# Designing a minibinder against a VapC45 protein

The target is the VapC45 PIN like domain-containing protein from Enterobacterales.

Target sequence: MSLDTADFPLVWMRRNGRDTQAELAEFSALLARAEPFVLMTDRSVGDEGEEHDRDARTQVALWKRDNRAALKRWAKGMIMLEPDDAKRVAAEAFAEYGAKFWGYPILVAADEAAGRMLALTLLSK

Starting binder sequence: NNPDEDDLAEFERKQEEVKPKLAEQTRKTLREAFGGDESPEVKAAIEKGAKDAVKALKEFVNRLLSI

This is the structural model for those sequences.
Amino acid sequence: MSLDTADFPLVWMRRNGRDTQAELAEFSALLARAEPFVLMTDRSVGDEGEEHDRDARTQVALWKRDNRAALKRWAKGMIMLEPDDAKRVAAEAFAEYGAKFWGYPILVAADEAAGRMLALTLLSK
Amino acid sequence: NNPDEDDLAEFERKQEEVKPKLAEQTRKTLREAFGGDESPEVKAAIEKGAKDAVKALKEFVNRLLSI
Repeated sequence: MSLDTADFPLVWMRRNGRDTQAELAEFSALLARAEPFVLMTDRSVGDEGEEHDRDARTQVALWKRDNRAALKRWAKGMIMLEPDDAKRVAAEAFAEYGAKFWGYPILVAADEAAGRMLALTLLSK
Repeated sequence: NNPDEDDLAEFERKQEEVKPKLAEQTRKTLREAFGGDESPEVKAAIEKGAKDAVKALKEFVNRLLSI
């Protein structure tokens, strides 16, 4: 499972990487709850050297197009946890373009405590 | 049609645009941190830092497109 809702409205994205369609179906089910949430992602990513193929990227983009209104309404943001200062700088260099693609803020935090505080701020909006 | 169908293309174009800017900004930061030292060891460390920054950007972009 890639989405862990035990801490709702904080929704943890667990890297699984096995099946893009199944993961998008989970995201669709999350949106169907019709409740505000913030995505939390663990910086601990496995085999990051292997790119998503073009088909997977296209599937995500088409799904996003079909779900744009729900994303804008319910996804209040994404918090990326990255404890490495240099990696955090790289993430921040691109976060605004990620936010433009997804339609919600993407923020980077050094640790879970800071990330939770940012998430609560996004949810108060 | 809405640019949403072209959103992936623009996202990937921005990734390619940001890579060299991040690399050069990283080189500038490291040159300053090393006080302008031009020894081969420092120059190699600066280039490694720039390559590592681009690698970190690629990893971040992949995470943004993953669920």

All structures and binding changes here are predicted by computer, not measured in the lab.

## Step 1: K14V

With K14V, the binder is predicted to bind the target less avidly. Lys14, in the binder's first helix, lies against target Phe94 and Tyr97, while the valine variant cannot be placed reliably. Lysine's long hydrocarbon stem may cover these rings in a way that short, branched valine cannot. The starting sequence remains the working design.

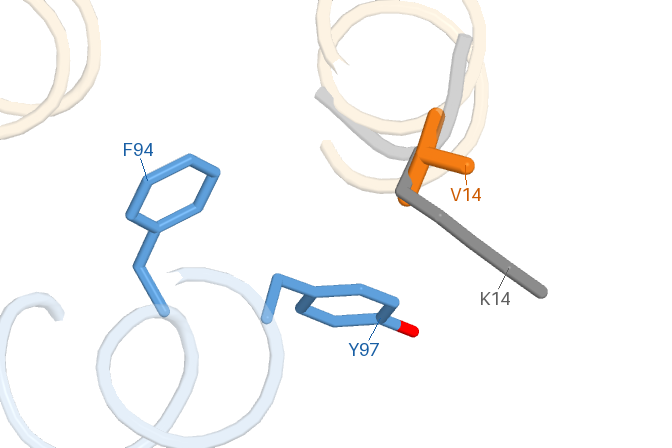
K14V beside target Phe94 and Tyr97, with the old side chain in gray, the new one in orange and target residues in blue. Here and below, any dashes link polar atoms that lie close in one sampled model; the text counts only contacts that most of the models share.

## Step 2: N1S and K21R

It seems from the prediction that the N1S and K21R variant binds more strongly than the working design. Binder position 1 makes no lasting contact as asparagine or serine. In the first helix, Lys21 also has no steady partner, whereas Arg21 just grazes target Ala93 and Tyr97. So light a touch explains little, and neither substitution can be credited alone. Both are carried forward.

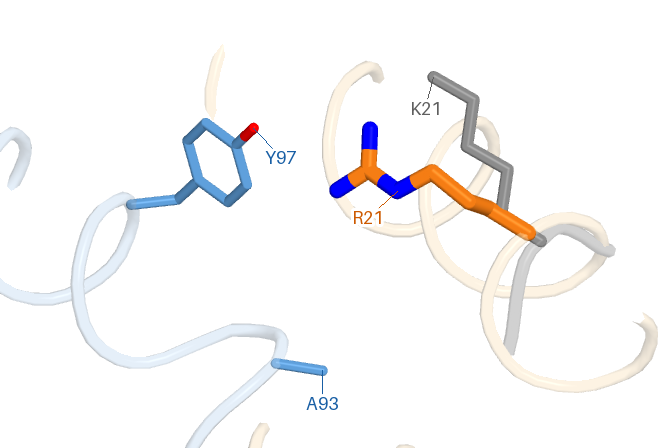
K21R with target Ala93 and Tyr97.

## Step 3: Q25K

Our model estimates that Q25K leaves binding about the same. Neither glutamine nor lysine at this first-helix position engages the target steadily. Elsewhere, binder Arg63 now rests against target Arg43, adding packing but bringing two positive charges together. The working design keeps Gln25.

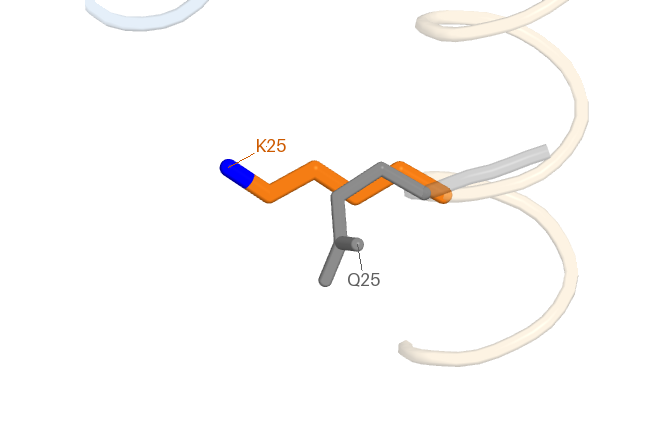
Q25K, with no target residue near enough to be drawn.

## Step 4: L57K and K58E

Predicted affinity following L57K and K58E turns out far lower. In the binder's second helix, Leu57 sits against target Phe94 and Lys58 brushes target Glu50. The variant has no dependable bound arrangement. A charge beside the aromatic ring could be costly, as could an acid near Glu50, but this step cannot separate the two. Both are discarded.

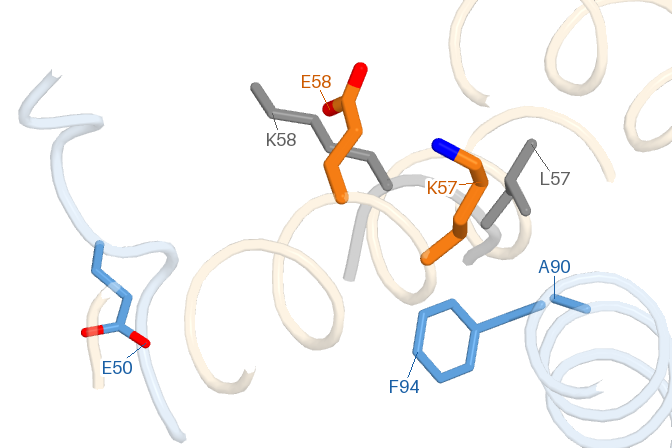
L57K and K58E with target Glu50, Ala90 and Phe94.

## Step 5: L57I

For the L57I variant, the modelled interface binds far worse. Binder Leu57 contacts target Phe94, and with isoleucine the model cannot settle on a complex. The two side chains match in size and are both hydrophobic, so shape is the likely issue: isoleucine branches next to the backbone and suits a helix less well. Leu57 stays.

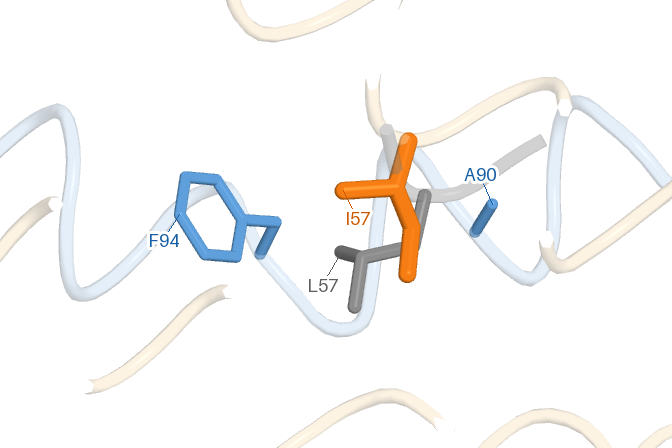
L57I with target Ala90 and Phe94.

## Step 6: E59Y

Per the model, E59Y probably lowers affinity for the target. Glu59, in the binder's second helix, only skims target Lys87. Tyrosine leans on target Ser44 and Gly46 and hydrogen-bonds to both the side chain and backbone of Ser44, while binder Arg63 loses its salt bridge to target Glu82. Fitting a ring against this target loop may disturb the surroundings more than the new bonds repay. Glu59 is retained.

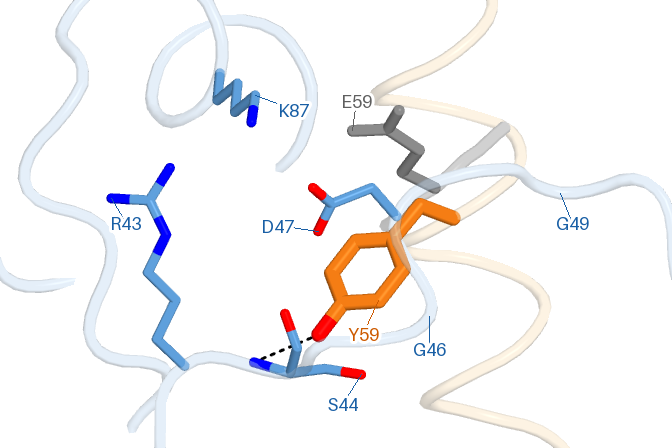
E59Y with target residues including Ser44, Gly46 and Lys87.

## Step 7: F60W

With F60W, the binder is expected to bind far less avidly. Phe60 reaches from the second helix into a hydrophobic patch of target Met80, Ala91, Phe94 and Ala95. No trustworthy placement emerges for the tryptophan variant, which suggests that the site has room for one ring but not two fused rings. The working design is unchanged.

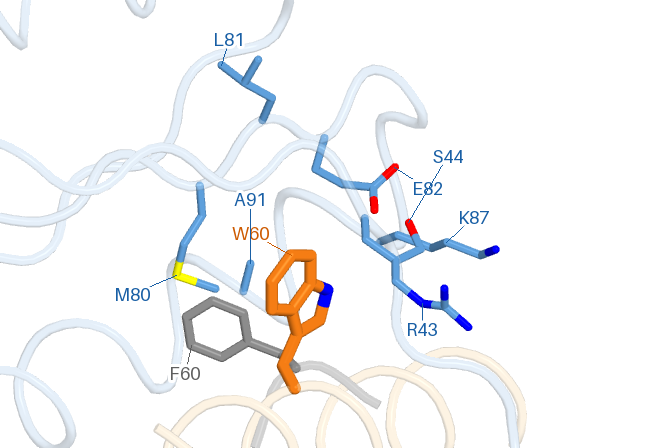
F60W with target residues including Met80, Glu82 and Ala91.

## Step 8: L57A

The L57A variant seems, in the model, to bind far less strongly than the working design. Alanine lacks the carbons that binder Leu57 lays against target Phe94, and the binder's position becomes uncertain. Together with the isoleucine result, this implies that both the bulk and the shape of leucine matter. Leu57 is kept.

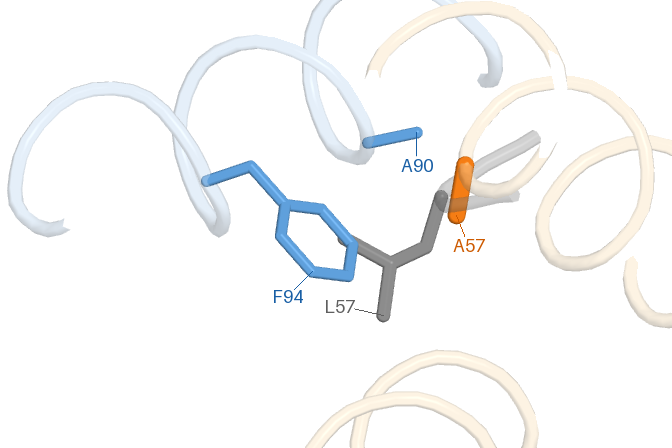
L57A with target Ala90 and Phe94.

## Step 9: F11L

Our model estimates that F11L boosts binding. In the working design, Phe11 of the first helix meets target Phe94 and Phe101. Leucine keeps both and also reaches Tyr97, as Phe11 does in the starting design, while binder Leu64 gains a contact with target Gly98. A smaller side chain may fit more easily among the rings and let the binder settle closer. F11L joins the working design.

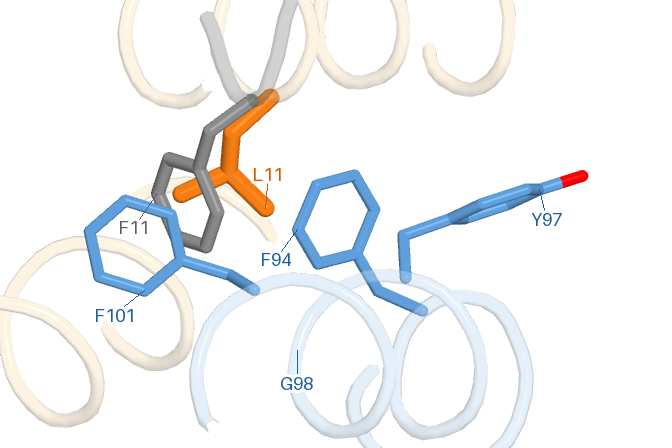
F11L with target Phe94, Tyr97, Gly98 and Phe101.

## Step 10: A56V and R63L

Computed affinity following A56V and R63L turns out far lower. In the second helix, binder Ala56 touches target Lys87, and binder Arg63 lies along target Met80 and pairs with Glu82. The variant yields no credible complex. Valine may crowd a tight spot, or leucine may suit the partly polar surroundings of position 63 poorly. The cause is unresolved, and neither is adopted.

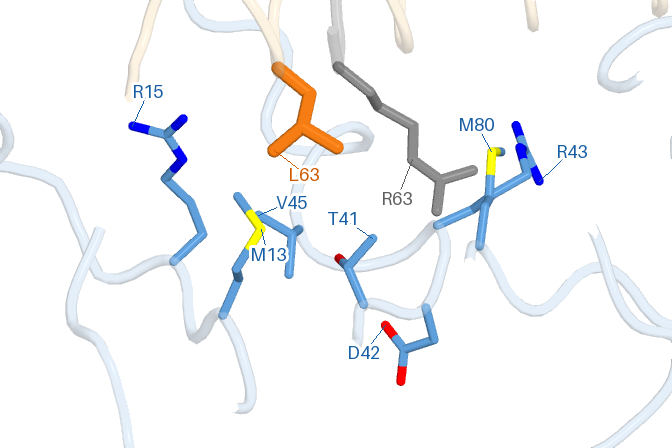
R63L with target residues including Asp42, Arg43, Val45 and Met80.

## Step 11: Q15H

For the Q15H variant, the predicted interface binds about as well as before. Glutamine and histidine at this first-helix position both rest on target Phe94, so one polar side chain of moderate size apparently stands in for the other. The working design keeps Gln15.

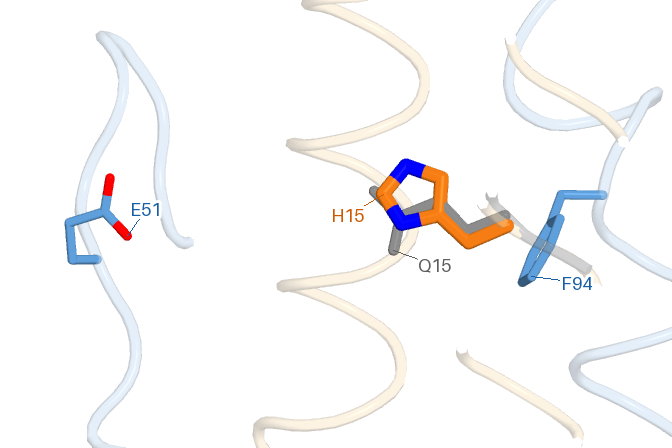
Q15H with target Glu51 and Phe94.

## Step 12: V61L

Per the model, V61L probably lowers affinity sharply. Binder Val61, in the second helix, presses on target Phe94, and the leucine variant cannot be positioned with any certainty. Several binder side chains already surround that ring, so even one extra carbon and a shifted branch may overcrowd it. Val61 stays.

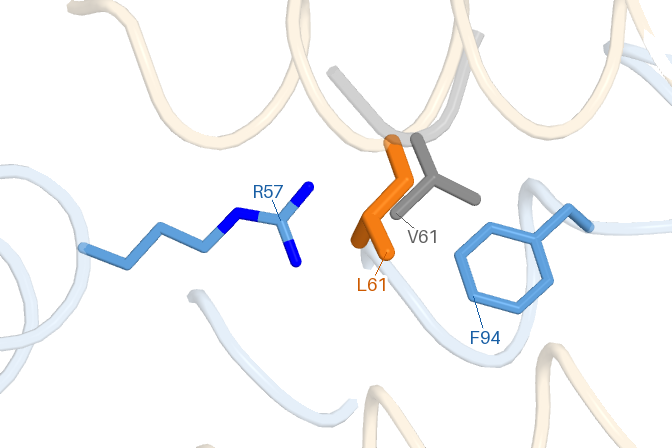
V61L with target Arg57 and Phe94.

## Step 13: E12M and L64I

With E12M and L64I, the binder may well bind far less avidly, according to the prediction. Glu12 in the first helix forms salt bridges with target Arg54 and Arg57, whereas methionine merely lies against Arg57. In the second helix, Ile64 keeps leucine's contacts with target Phe94, Gly98 and Ile106 and its backbone hydrogen bond to Trp102. Binder Arg63 also loses its pairing with target Glu82.

Removing the acid beside two arginines is the most visible explanation, but isoleucine's shape could also contribute. Both substitutions are dropped.

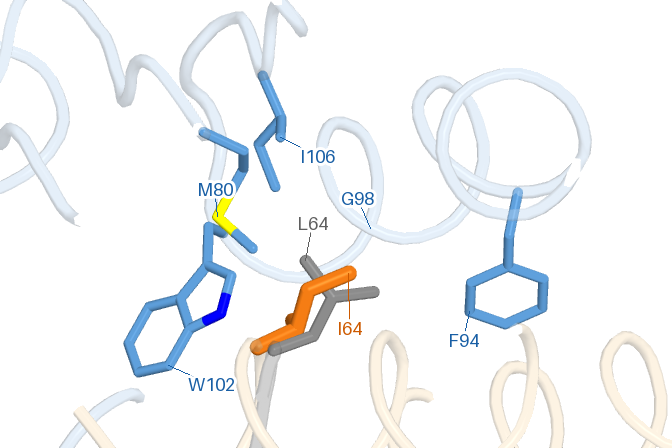
L64I with target Met80, Phe94, Gly98, Trp102 and Ile106.

## Step 14: R21V and R63K

It seems from the model that the R21V and R63K variant binds about as strongly as the working design. Binder Val21 gives up arginine's faint touch on target Tyr97. Binder Lys63 stays on target Met80 and adds Val45 but lacks the salt bridge to Glu82, and binder Ile67 picks up target Leu24. That salt bridge appears dispensable here, although gains and losses may cancel. Both arginines remain.

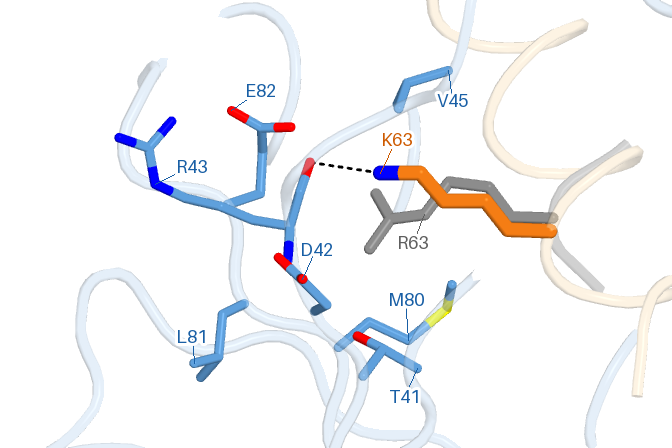
R63K with target residues including Val45, Met80 and Glu82.

## Step 15: N62R

Our model estimates that N62R makes little difference to binding. Asn62 in the second helix hydrogen-bonds to target Arg57. Arginine instead bonds to the backbone of target Gly46, touches Asp47 and forms a salt bridge with Asp53, while binder Ile67 loses contact with target Met13. The new polar contacts may only just repay the cost of immobilizing a long side chain. Asn62 is retained.

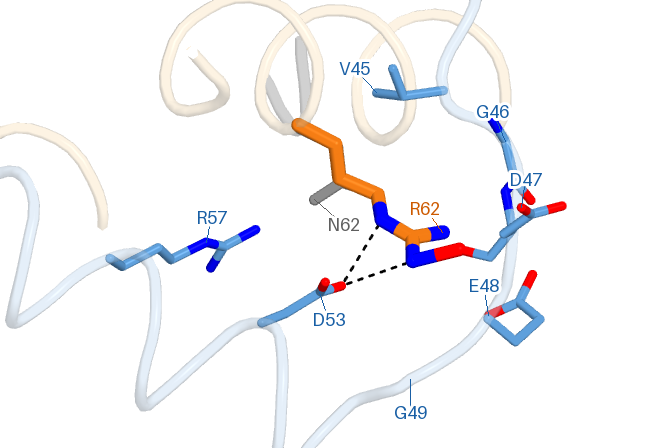
N62R with target residues including Gly46, Asp47, Asp53 and Arg57.

## Step 16: K14T and L65M

Modelled affinity following K14T and L65M turns out lower. Binder Thr14 still touches target Phe94 and Tyr97, and Met65, at the end of the binder's second helix, keeps leucine's contacts with target Arg57 and Phe101 while adding Val60. Binder Glu10 gains a salt bridge to target Lys100, but binder Leu11 loses Tyr97.

Threonine is short and branched, like the valine of step 1, which casts suspicion on position 14 without clearing methionine. Neither is carried forward.

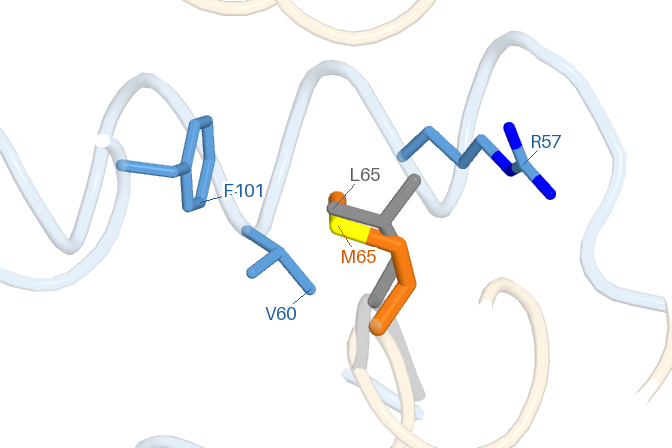
L65M with target Arg57, Val60 and Phe101.

## Step 17: L65D

For the L65D variant, the computed interface binds far worse. Binder Leu65 nestles against target Arg57 and Phe101, and with aspartate no reliable complex is found. Although an acid could in principle pair with the arginine, this site seems to need a hydrophobic side chain to cover the ring. Leu65 stays.

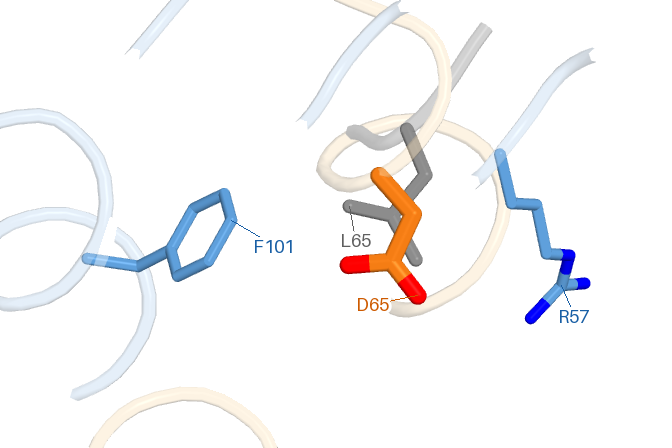
L65D with target Arg57 and Phe101.

## Step 18: D6I

Per the model, D6I probably boosts affinity for the target. Asp6, in the binder's N-terminal loop, has no stable contact. Isoleucine settles onto target Tyr97, Lys100 and Phe101, and its backbone hydrogen-bonds to that of Lys100.

The charged contacts rearrange too. Binder Asp4 leaves target Arg65 and Arg68, and binder Asp7 loses its salt bridge to target Lys64, while binder Glu5 and Glu59 pair with target Arg68 and Lys87, respectively. The gain plausibly comes from anchoring the loop on the edge of the aromatic patch. D6I enters the working design.

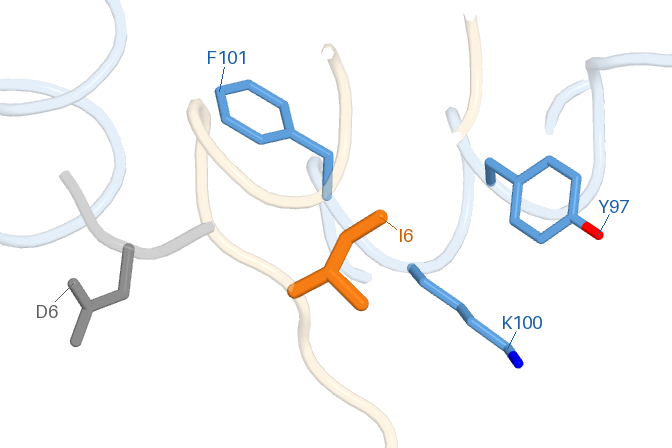
D6I with target Tyr97, Lys100 and Phe101, the previous binder overlaid on the new pose.

## Step 19: N62D

With N62D, the binder is predicted to bind much as before. Binder Asn62 touches target His52 and hydrogen-bonds to Arg57, whereas aspartate forms a salt bridge with Arg57. Two losses may offset that gain: the salt bridge from binder Glu59 to target Lys87, and the hydrogen bond from binder Ser66 to target His52. Asn62 is kept.

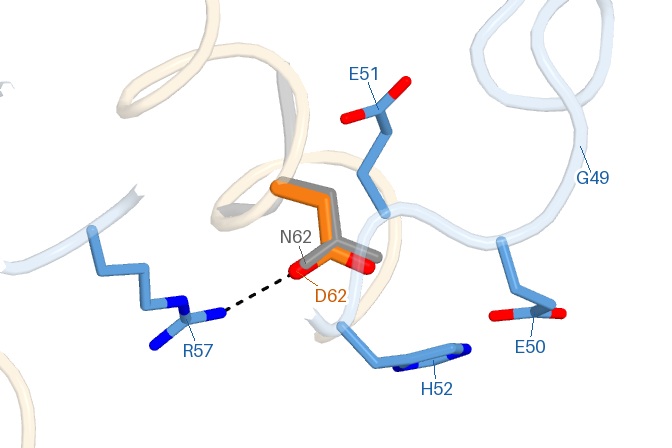
N62D with target residues including His52 and Arg57.

## The final design

The best design is the one from step 18, carrying N1S, D6I, F11L and K21R. It is predicted to bind far better than the starting design, and its interface is modelled with confidence.

Final binder sequence: SNPDEIDLAELERKQEEVKPRLAEQTRKTLREAFGGDESPEVKAAIEKGAKDAVKALKEFVNRLLSI

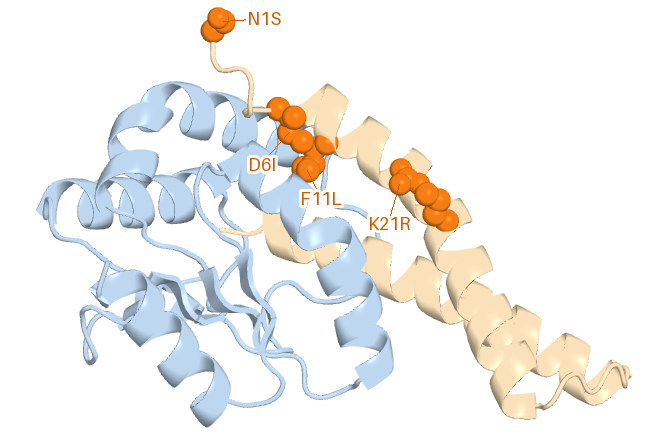
The final complex, with the target in pale blue, the binder in pale orange and side chains that differ from the start as orange spheres.

## What this target wants from a binder

The predictions favor closely fitted hydrophobic cover for target Phe94, Tyr97 and Phe101. The binder's second helix supplies Leu57, Phe60, Val61 and Leu64 around Phe94, and Leu65 on Phe101. In its first helix, leucine is preferred to phenylalanine at 11, and long-stemmed lysine appears better than short, branched residues at 14. Isoleucine at loop position 6 extends the cover.

Around this core, the favored design pairs charges: binder Glu5, Glu12, Glu59 and Arg63 meet target Arg68, Arg57, Lys87 and Glu82, respectively. An acid at 12 and a long basic residue at 63 seem worth keeping, though the evidence comes only from paired substitutions. Binder positions 15, 25 and 62 tolerate the polar replacements tried, without benefit.

The predictions argue against shrinking or reshaping binder Leu57, enlarging Phe60 or Val61, placing an acid at 65, or putting tyrosine at 59. In the core they favor exact shape as well as hydrophobicity, and at the rim an extra hydrogen bond or salt bridge does not ensure better predicted binding.